The surface this nanobody covers lies on a Bacteroides protein with a polymerase beta nucleotidyltransferase domain. It takes in a helix, the loop that follows it and the neighboring strands, with acidic and nonpolar side chains mixed throughout. Every structure and every effect on binding described here is computed, not measured.

The target's sequence: MNRVLWQQYGLSEINGKRIMDVFSRFSEVQEAVLFGSRAKGNYRQGSDIDIAVKGTVSKDVLSALLVAFDETVLPYFVDIVVYDHIKNIALKEHIDRVGICIYSAL

The starting nanobody: QVQLVETGGGLVQPGGSLRLSCTASGFTSSTGMRTWYRQAPGKQRELVAVISRKYGIENYTDSVRGRFTISRDNTKNMVYLQMNSLKPEDTAVYYCNVQKNRSWGQGTQVTVSS

Predicted structure:
Amino acid sequence: MNRVLWQQYGLSEINGKRIMDVFSRFSEVQEAVLFGSRAKGNYRQGSDIDIAVKGTVSKDVLSALLVAFDETVLPYFVDIVVYDHIKNIALKEHIDRVGICIYSAL
Amino acid sequence: QVQLVETGGGLVQPGGSLRLSCTASGFTSSTGMRTWYRQAPGKQRELVAVISRKYGIENYTDSVRGRFTISRDNTKNMVYLQMNSLKPEDTAVYYCNVQKNRSWGQGTQVTVSS
């Protein structure tokens, strides 16, 4: 995967590394895709970090991810959805159109 | 800053039930994550249950699944843990927490013994 330009999405390199480090601990996560205001470029200071995860992400894995992000020193709430479980078609189309792959398990 | 007060612990026989309560004072998100953890002597604190409407989640560690139920009362900013079919291995100090809070309450002791 190519290097992510975190500052383009209003995030420091250190905070980007913290995000990557969390995902690297979960083999069930094959990809993580940034979406929402940060991906569109219209974020505000303090905006949440919206991430869609792809892979074999069960309810248990999602819970563990939420706890892991909560334990970081990231000064933002991280919102996680499981891409394959999204029922709202507009959300899924938004992610497909503007989403930025920030993590890949390769 | 958030202050957390856990209550409802006690001494109970195996197979018994207890209901733990957690009061959070200070700012908390109505949709944010609420958790219960426990810590047995000589062990690390472990996650027991998590609930969040924001993430559509109610989940439990394997050892308590089907026996414990996490719930919350948004009007009173309270979270609960209903513990049924208690076992000696459930003996621990139980702690609640809210999303992004770094401090802990004193916890409430649960002792399951014959």
């Amino acid at each position: 995967m190519n290097r992510v330009l975190w500052q383009q999405y209003g995030l420091s390199e250190i905070n980007g590394k913290r995000i990557m480090d969390v995902f690297s601990r979960f083999s069930e996560v094959q990809e993580a895709v940034l979406f929402g205001s940060r991906a569109k470029g219209n974020y505000r200071q303090g905006s949440d970090i919206d991430i869609a995860v792809k892979g074999t992400v069960s309810k248990d894995v999602l819970s563990a991810l939420l706890v892991a992000f909560d334990e970081t020193v990231l000064p933002y709430f991280v919102d996680i959805v499981v891409y394959d479980h999204i029922k709202n078609i507009a959300l899924k189309e938004h992610i497909d159109r503007v989403g930025i792959c920030i993590y890949s398990a390769l | 800053q958030v202050q957390l007060v856990e209550t409802g612990g006690g001494l109970v026989q195996p197979g018994g039930s207890l209901r733990l309560s957690c009061t959070a004072s200070g700012f908390t998100s109505s949709t944010g994550m609420r958790t219960w953890y426990r810590q047995a002597p000589g062990k690390q604190r472990e996650l027991v249950a998590v609930i969040s409407r924001k993430y559509g989640i109610e989940n439990y560690t394997d050892s308590v699944r089907g026996r414990f139920t996490i719930s919350r009362d948004n009007t009173k900013n309270m979270v609960y843990l209903q513990m049924n079919s208690l076992k000696p291995e459930d003996t621990a100090v139980y702690y609640c927490n809210v999303q992004k809070n770094r401090s802990w309450g004193q916890g409430t002791q649960v002792t399951v013994s014959s």

Numbering runs sequentially along each chain, without an antibody scheme. On the target, the helix carries Lys59, Asp60, Leu62, Ser63, Leu66, Val67 and Asp70, the loop carries Thr72, Leu74 and Phe77, and Asp48, Asp50 and Asp79 cluster nearby. The nanobody approaches mainly through its binding loops, CDR1, CDR2 and CDR3. Each round makes swaps in the nanobody and compares the result with the baseline, the best design so far.

We begin with Ser29→Phe/Ile57→Tyr. Ser29, in CDR1, has no stable contact, and Ile57, in CDR2, grazes the target's Leu62 and Leu66. The variant's predicted binding is judged about equal to the baseline's. Phe29 finds no partner, while Tyr57 rests against both leucines and hydrogen-bonds to the target's Ser63 and Lys59 backbone. Extra contacts need not add up to a gain, and the starting design stays.

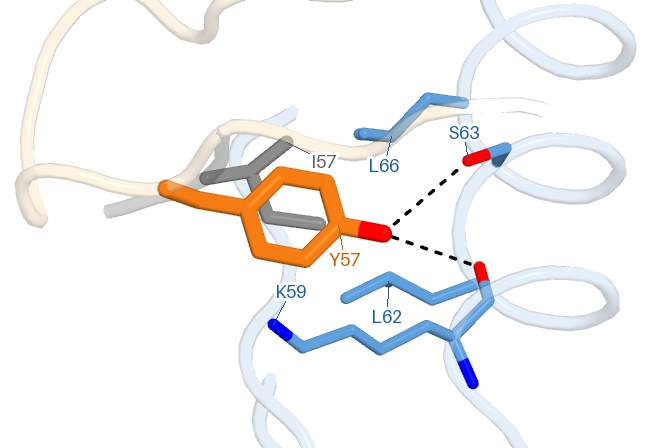
Ile57→Tyr beside the target's Lys59, Leu62, Ser63 and Leu66, with the old side chain gray, the new one orange and target residues blue. Only one of the repeated predictions is pictured each time, with dashes for its possible hydrogen bonds; the text goes by what most predictions agree on, which may be fewer bonds.

Consider Thr31→Gly/Glu58→Thr. Thr31, in CDR1, holds nothing steadily, and Glu58, in CDR2, brushes the target's Lys59. The pair is not expected to change binding appreciably. Gly31 skims the target's Phe77, Thr58 still brushes Lys59, and the binder's Lys54 loses its salt bridge to Asp79. Neither swap is kept.

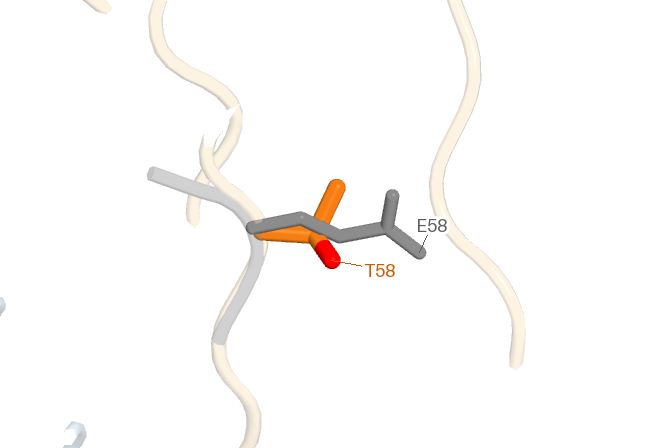
Glu58→Thr, with no target residue close enough to be drawn.

Glu58→Ile removes the same acid, with its light touch on the target's Lys59. When it is applied, predicted binding stays much as it was. Ile58 makes no lasting contact, though the binder's Ser52 gains a hydrogen bond to the target's Asp79. The side chain at 58 seems to matter little here, and the baseline stands.

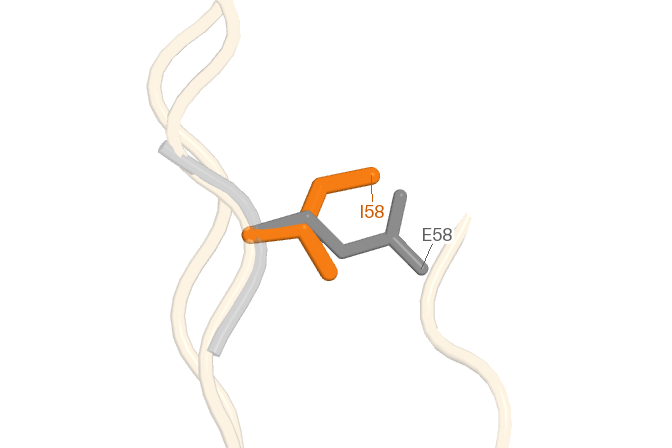
Glu58→Ile, with no target residue within drawing range.

Next comes Met33→His/Lys54→Tyr. Met33, in CDR1, lies against the target's Asp70, and Lys54, in CDR2, forms salt bridges with Asp48 and Asp79. Introduce these swaps and you get a decline in predicted binding. The nanobody shifts: His33 now meets the target's Asp48 and Phe77, Tyr54 has no steady partner, and the framework's Arg65 loses its salt bridge to the target's Asp60. The altered pose may be the cost, but either swap could cause it. Both are dropped.

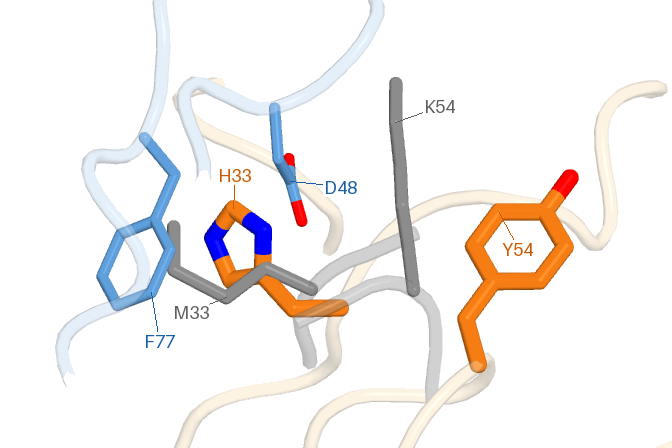
Met33→His/Lys54→Tyr, with the target's Asp48 and Phe77.

Met33→Trp/Ile57→Pro replaces the methionine against the target's Asp70 and the isoleucine near Leu62 and Leu66. Incorporating the pair is predicted to reduce affinity. No reliable binding arrangement emerges, so there are no contacts to read. Tryptophan's bulk or proline's constraint on the backbone could be responsible, and neither goes forward.

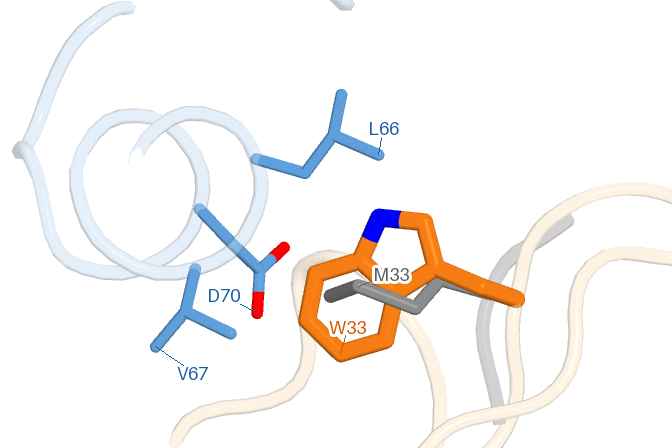
Met33→Trp laid onto the earlier pose, near the target's Leu66, Val67 and Asp70.

Val50→Asn/Ile57→Leu changes CDR2 where Val50 just reaches the target's Ser63 and Ile57 grazes the helix leucines. Against the baseline, predicted binding is judged far worse, and the pair is discarded. Again the complex cannot be placed with confidence. A polar group at 50 might disturb the nanobody's own packing, but no contacts confirm this or clear the leucine.

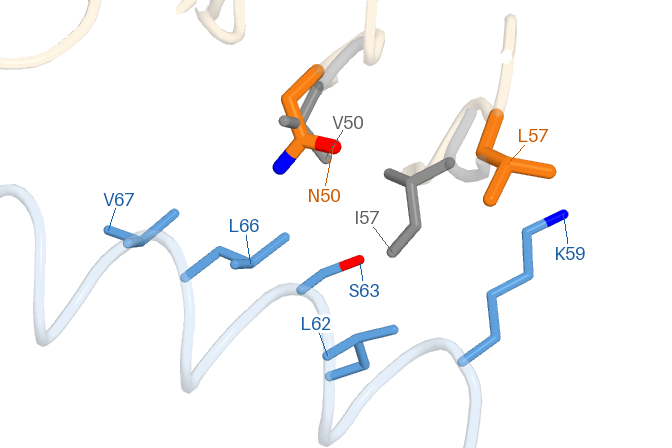
Val50→Asn/Ile57→Leu laid onto the earlier pose, by the target's Lys59, Leu62, Ser63, Leu66 and Val67.

Now take Ser52→Gln/Gly56→Asp, at CDR2 positions that have no steady hold on the target. Together they are predicted to help binding greatly. Gln52 hydrogen-bonds to the target's Asp79, and the binder's Phe27 settles against Phe77. Glutamine's longer reach is a plausible reason, although Asp56, which finds no partner, could help by shaping the loop. Both enter the new baseline.

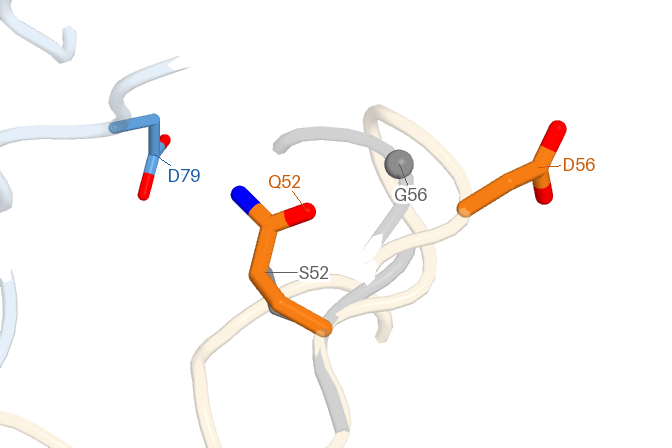
Ser52→Gln/Gly56→Asp, with the target's Asp79.

Met33→Leu changes a residue that now leans on the target's Leu66 as well as Asp70. With this swap, modelled binding holds about level. Leu33 keeps Leu66 and gives up Asp70, suggesting that a medium-sized nonpolar side chain is enough here. Methionine stays.

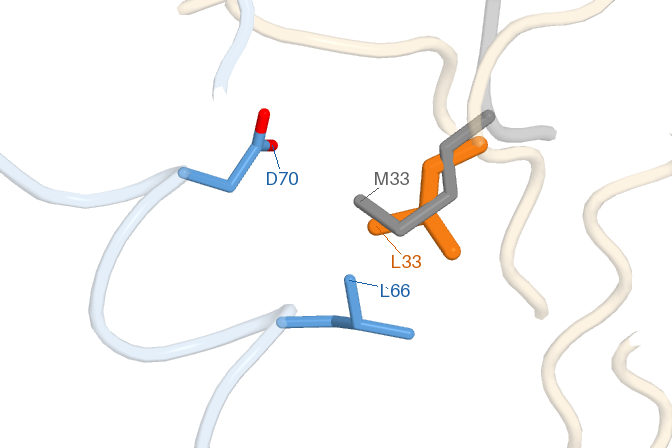
Met33→Leu beside the target's Leu66 and Asp70.

In Lys54→Arg/Gln99→Trp, the outgoing lysine pairs with the target's Asp48, Asp50 and Asp79, and the glutamine, in CDR3, rests on Phe77. What you get is weaker predicted binding. Arg54 keeps the bridges to Asp50 and Asp79, and Trp99 still meets Phe77. However, the binder's Phe27 and Ser29 come away from that ring, and Gln52 exchanges its bond to Asp79 for other contacts. The larger side chains may crowd their neighbors, and the baseline is retained.

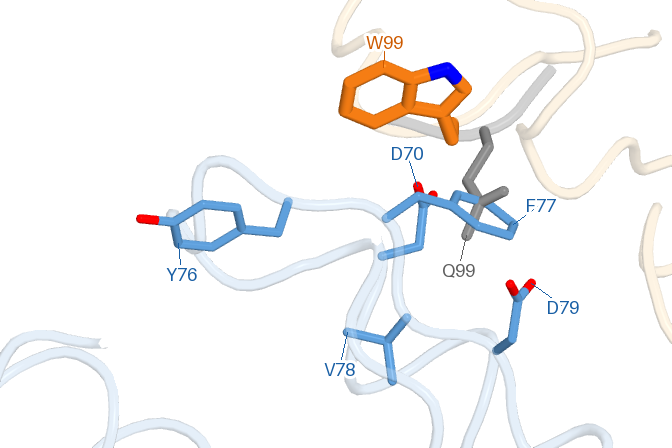
Gln99→Trp among the target's Asp70, Tyr76, Phe77, Val78 and Asp79.

Ile57→Phe/Gln99→Lys replaces the isoleucine, now seated on the target's Leu62 and Leu66, and the glutamine on Phe77. Incorporating them is predicted to boost affinity. Phe57 spreads along the target helix, adding Lys59 and Ser63. Lys99 hydrogen-bonds to the backbone of Phe69, Asp70 and Thr72, displacing the binder's Lys100 from its bonds to Asp70. The ring plausibly covers the helix better, and an amine suits the carbonyls exposed at a helix end, but the credit cannot be divided. Both are carried forward.

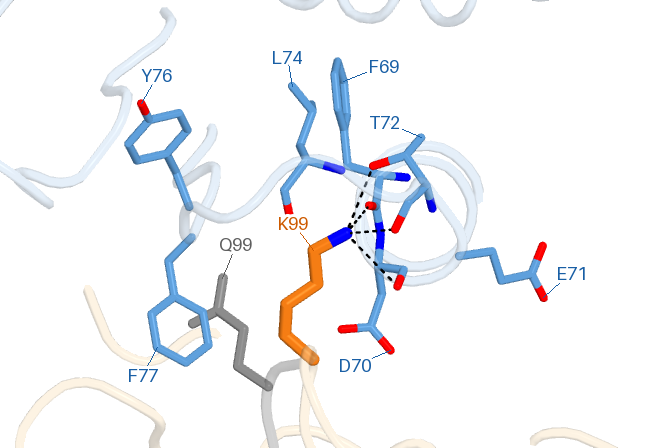
Gln99→Lys with the target's Phe69, Asp70, Glu71, Thr72, Leu74, Tyr76 and Phe77.

Lys54→Asn removes a charge that currently pairs with the target's Asp48 and Asp50, on a side chain lying against Asp79. Its predicted binding is judged equivalent to the baseline's. Asn54 hydrogen-bonds to Asp79 instead. Exposed salt bridges often give little net benefit because water competes for both charges, which may be the case here. Lysine remains.

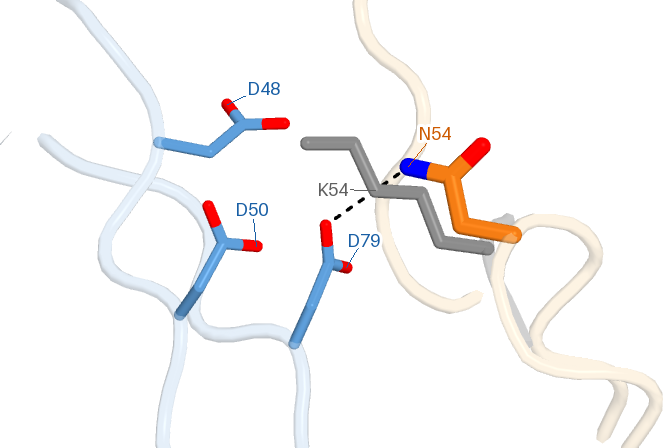
Lys54→Asn by the target's Asp48, Asp50 and Asp79.

Look next at Lys54→Asn/Tyr55→Trp. Besides the lysine and its salt bridges, this replaces a CDR2 tyrosine that nestles among the target's Phe35, Asp79, Val81 and Leu91 and hydrogen-bonds to Asp50. The pair hurts predicted binding and is set aside. Asn54 behaves as before, while Trp55 keeps those neighbors but loses the Asp50 bond, and the binder's Lys99 loses a bond to Thr72. Because Asn54 alone is neutral, tryptophan is the likely cause: this spot seems to want a hydroxyl as well as a ring.

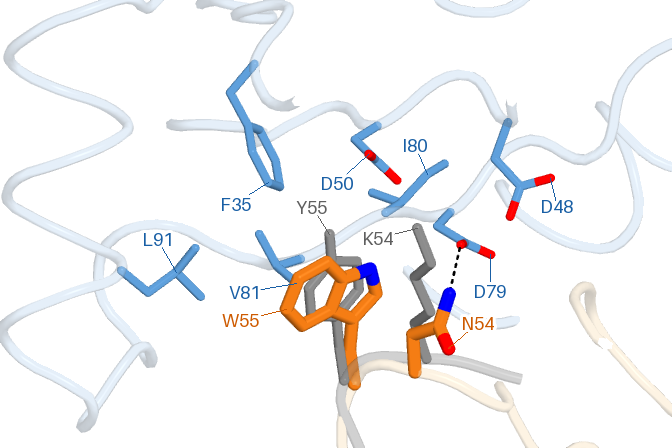
Lys54→Asn/Tyr55→Trp among the target's Phe35, Asp48, Asp50, Asp79, Ile80, Val81 and Leu91.

Glu58→Asp/Asn59→Leu alters the end of CDR2. Glu58 bonds through its backbone to the target's Lys59, and the binder's Asn59 hydrogen-bonds to the target's Asp60, Ser63 and Lys59 backbone. When the swaps are applied, modelled binding weakens sharply. Asp58 loses contact, Leu59 only skims the helix, and the binder's Phe57 slips off Lys59 and Leu66. Since 58 tolerates other swaps, the likelier cause is leucine, whose side chain cannot hydrogen-bond, though it is not tested alone. The baseline holds.

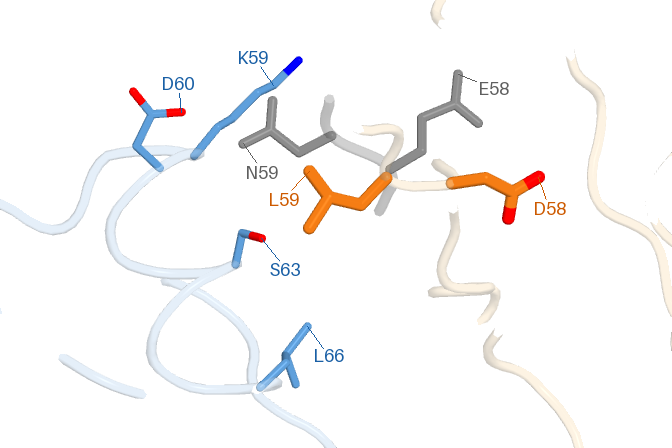
Glu58→Asp/Asn59→Leu near the target's Lys59, Asp60, Ser63 and Leu66.

Lys99→Glu reverses the charge of the CDR3 residue that rests on the target's Phe77 and bonds to Phe69, Asp70 and Thr72. Introduce it and the prediction is an improvement in binding. Glu99 stays on Phe77 and bonds to the backbone of Val78, despite the like charge of Asp79 nearby. Meanwhile the binder's Lys100 recovers its bonds to Asp70 and gains one to the Phe69 backbone. The adjacent lysines may have been competing for one site, whereas glutamate finds a partner of its own. This becomes the baseline.

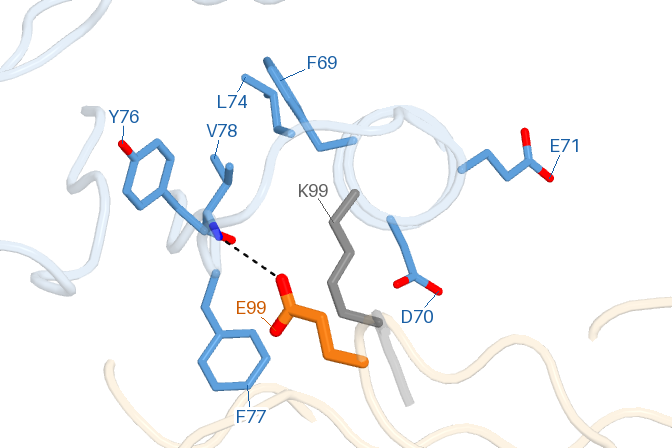
Lys99→Glu with the target's Phe69, Asp70, Glu71, Leu74, Tyr76, Phe77 and Val78.

Lys54→Thr shortens the side chain that now bridges to the target's Asp50 and Asp79. Incorporating it should not noticeably alter predicted affinity. Thr54 sits against Asp79 and hydrogen-bonds to it, so a small polar residue again appears able to stand in for the charge. The baseline keeps its lysine.

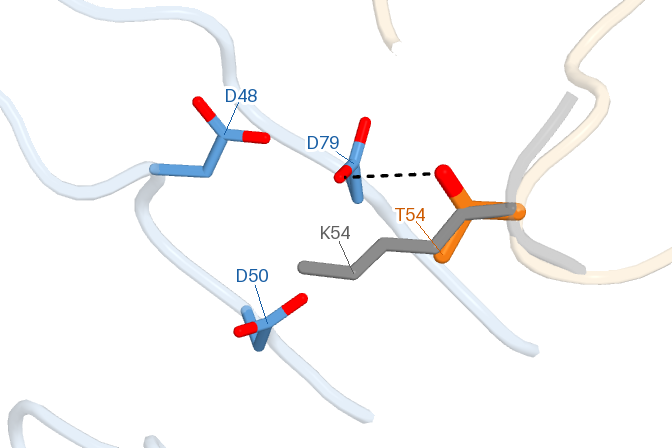
Lys54→Thr by the target's Asp48, Asp50 and Asp79.

In Gly32→Phe/Arg102→Ser, the CDR1 glycine is only lightly in touch with the target's Phe77, and the CDR3 arginine bonds to the backbone of Asp70 and Thr72. The variant's computed binding is judged worse, and it is not adopted. Ser102 holds nothing, and Phe32 still only grazes Phe77. The binder's Ser29 and Met33 lose contacts, although its Arg34 and Arg53 gain salt bridges. Both the missing arginine and a disturbed CDR1 could contribute.

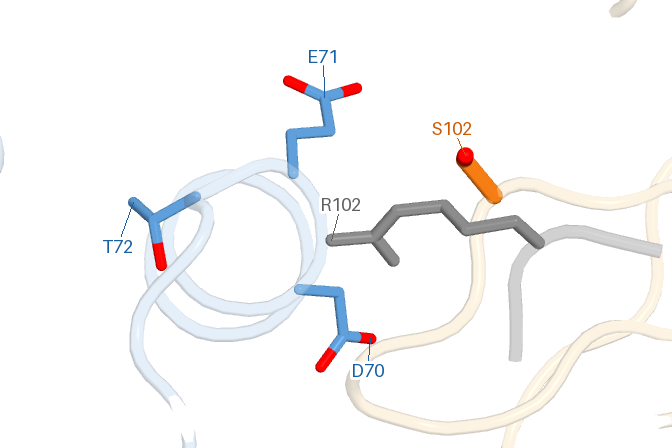
Arg102→Ser near the target's Asp70, Glu71 and Thr72.

Thr31→Gly returns, this time alone, removing a side chain that now brushes the target's Asp48 and Phe77. The swap is predicted to help binding. Gly31 bonds through its backbone to the target's Asp48, Ser29 bonds to Asp48 too, the Gly32 backbone reaches Asp79, and Met33 adds Val67. Glycine probably lets CDR1 lie closer to the target. Its earlier neutral showing comes with Thr58 and a different baseline, so the benefit seems to depend on context. Gly31 is kept.

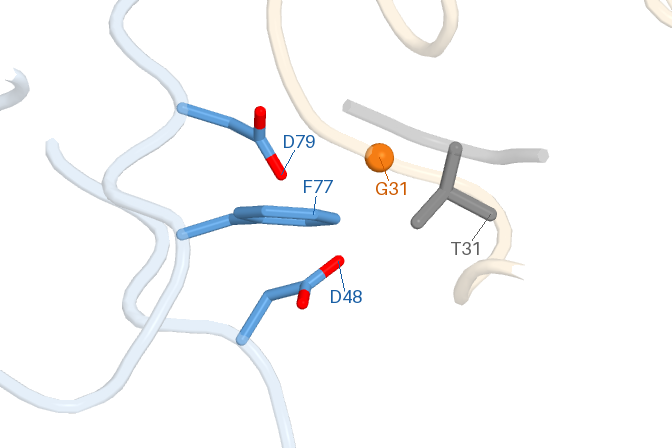
Thr31→Gly beside the target's Asp48, Phe77 and Asp79.

Ser29→Arg/Phe57→Asn replaces a serine that bonds to the target's Asp48 and touches Phe77, along with the ring lying across the helix. With both applied, modelled binding weakens. Arg29 keeps Phe77 but trades Asp48 for the backbone of Pro75. Asn57 bonds to the target's Ile80 backbone and retains only Leu62 on the helix. Lost nonpolar coverage is a reasonable explanation, though the lost Asp48 bond may count too. Neither swap is taken up.

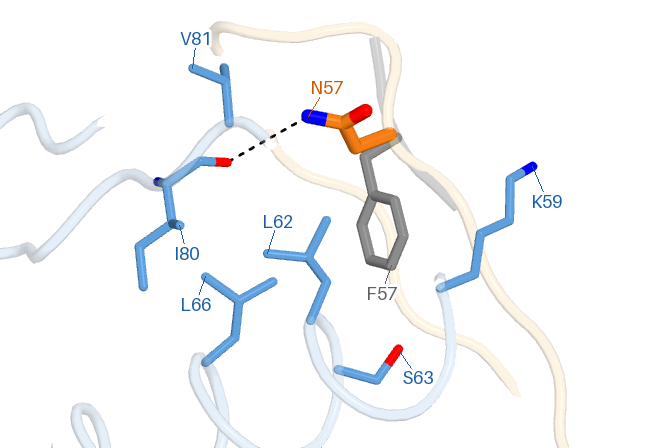
Phe57→Asn among the target's Lys59, Leu62, Ser63, Leu66, Ile80 and Val81.

Asn59→Tyr/Glu99→Trp puts rings in place of the asparagine bonded to the target's Lys59, Asp60 and Ser63 and the glutamate that meets Asp70, Phe77 and the Val78 backbone. What you get is a steep decline in predicted binding. Tyr59 keeps only the Asp60 hydrogen bond. Trp99 presses against Phe69, Asp70, Phe77 and Val78 and bonds to the Tyr76 backbone, but the binder's Ser29 and Gly31 both release Asp48. The added bulk may pry apart a close polar fit, and the baseline is unchanged.

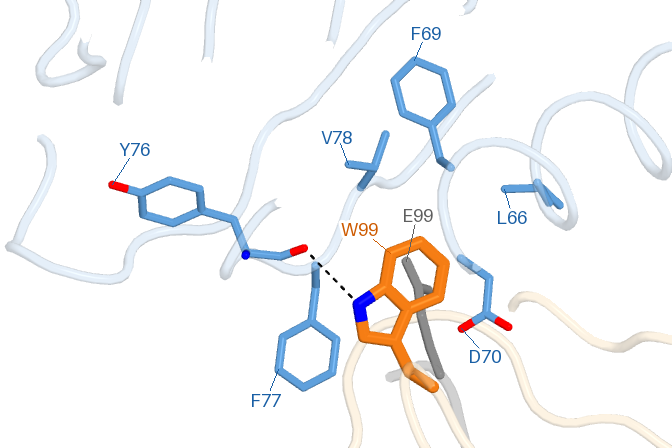
Glu99→Trp with the target's Leu66, Phe69, Asp70, Tyr76, Phe77 and Val78.

The best design overall carries Thr31→Gly/Ser52→Gln/Gly56→Asp/Ile57→Phe/Gln99→Glu. It is predicted to bind far better than the start, with a confidently modelled interface.

Its sequence: QVQLVETGGGLVQPGGSLRLSCTASGFTSSGGMRTWYRQAPGKQRELVAVIQRKYDFENYTDSVRGRFTISRDNTKNMVYLQMNSLKPEDTAVYYCNVEKNRSWGQGTQVTVSS

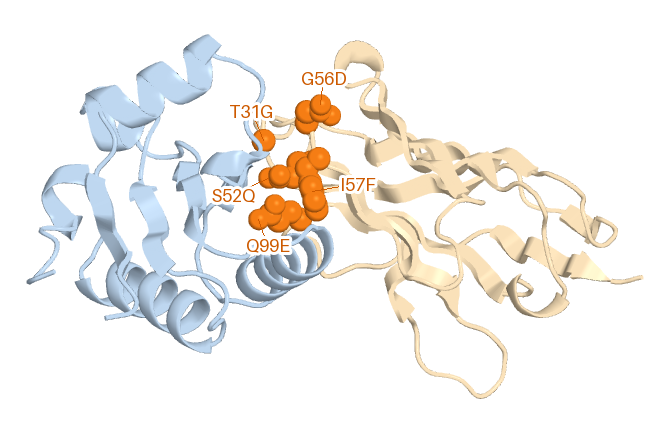
The whole final complex, with the target pale blue, the binder pale orange and side chains that differ from the start as orange spheres.

Along this target's helix, the predictions favor phenylalanine at binder position 57 over Leu62 and Leu66, methionine or leucine at 33, and asparagine at 59 to bond with Asp60 and Ser63, supported by the salt bridge from the binder's Arg65. At the helix end they favor the binder's Lys100 and Arg102 facing backbone carbonyls around Asp70, with glutamate at 99 beside Phe77.

Around the target's aspartate cluster, they favor well-placed hydrogen bonds: Tyr55 reaching Asp50, and a compact Ser29, Gly31 and Gly32 approaching Asp48 and Asp79. Gln52, which finally meets Leu66 and the Ile80 backbone, is best kept with Asp56, since their effects are never separated. Position 54 accepts lysine, asparagine or threonine, and 58 tolerates threonine or isoleucine in the starting design. The predictions argue against tryptophan at 55 and, on the weaker evidence of paired swaps, against large rings at 32, 33, 54 or 99, proline or asparagine at 57, and giving up Val50, Asn59 or Arg102.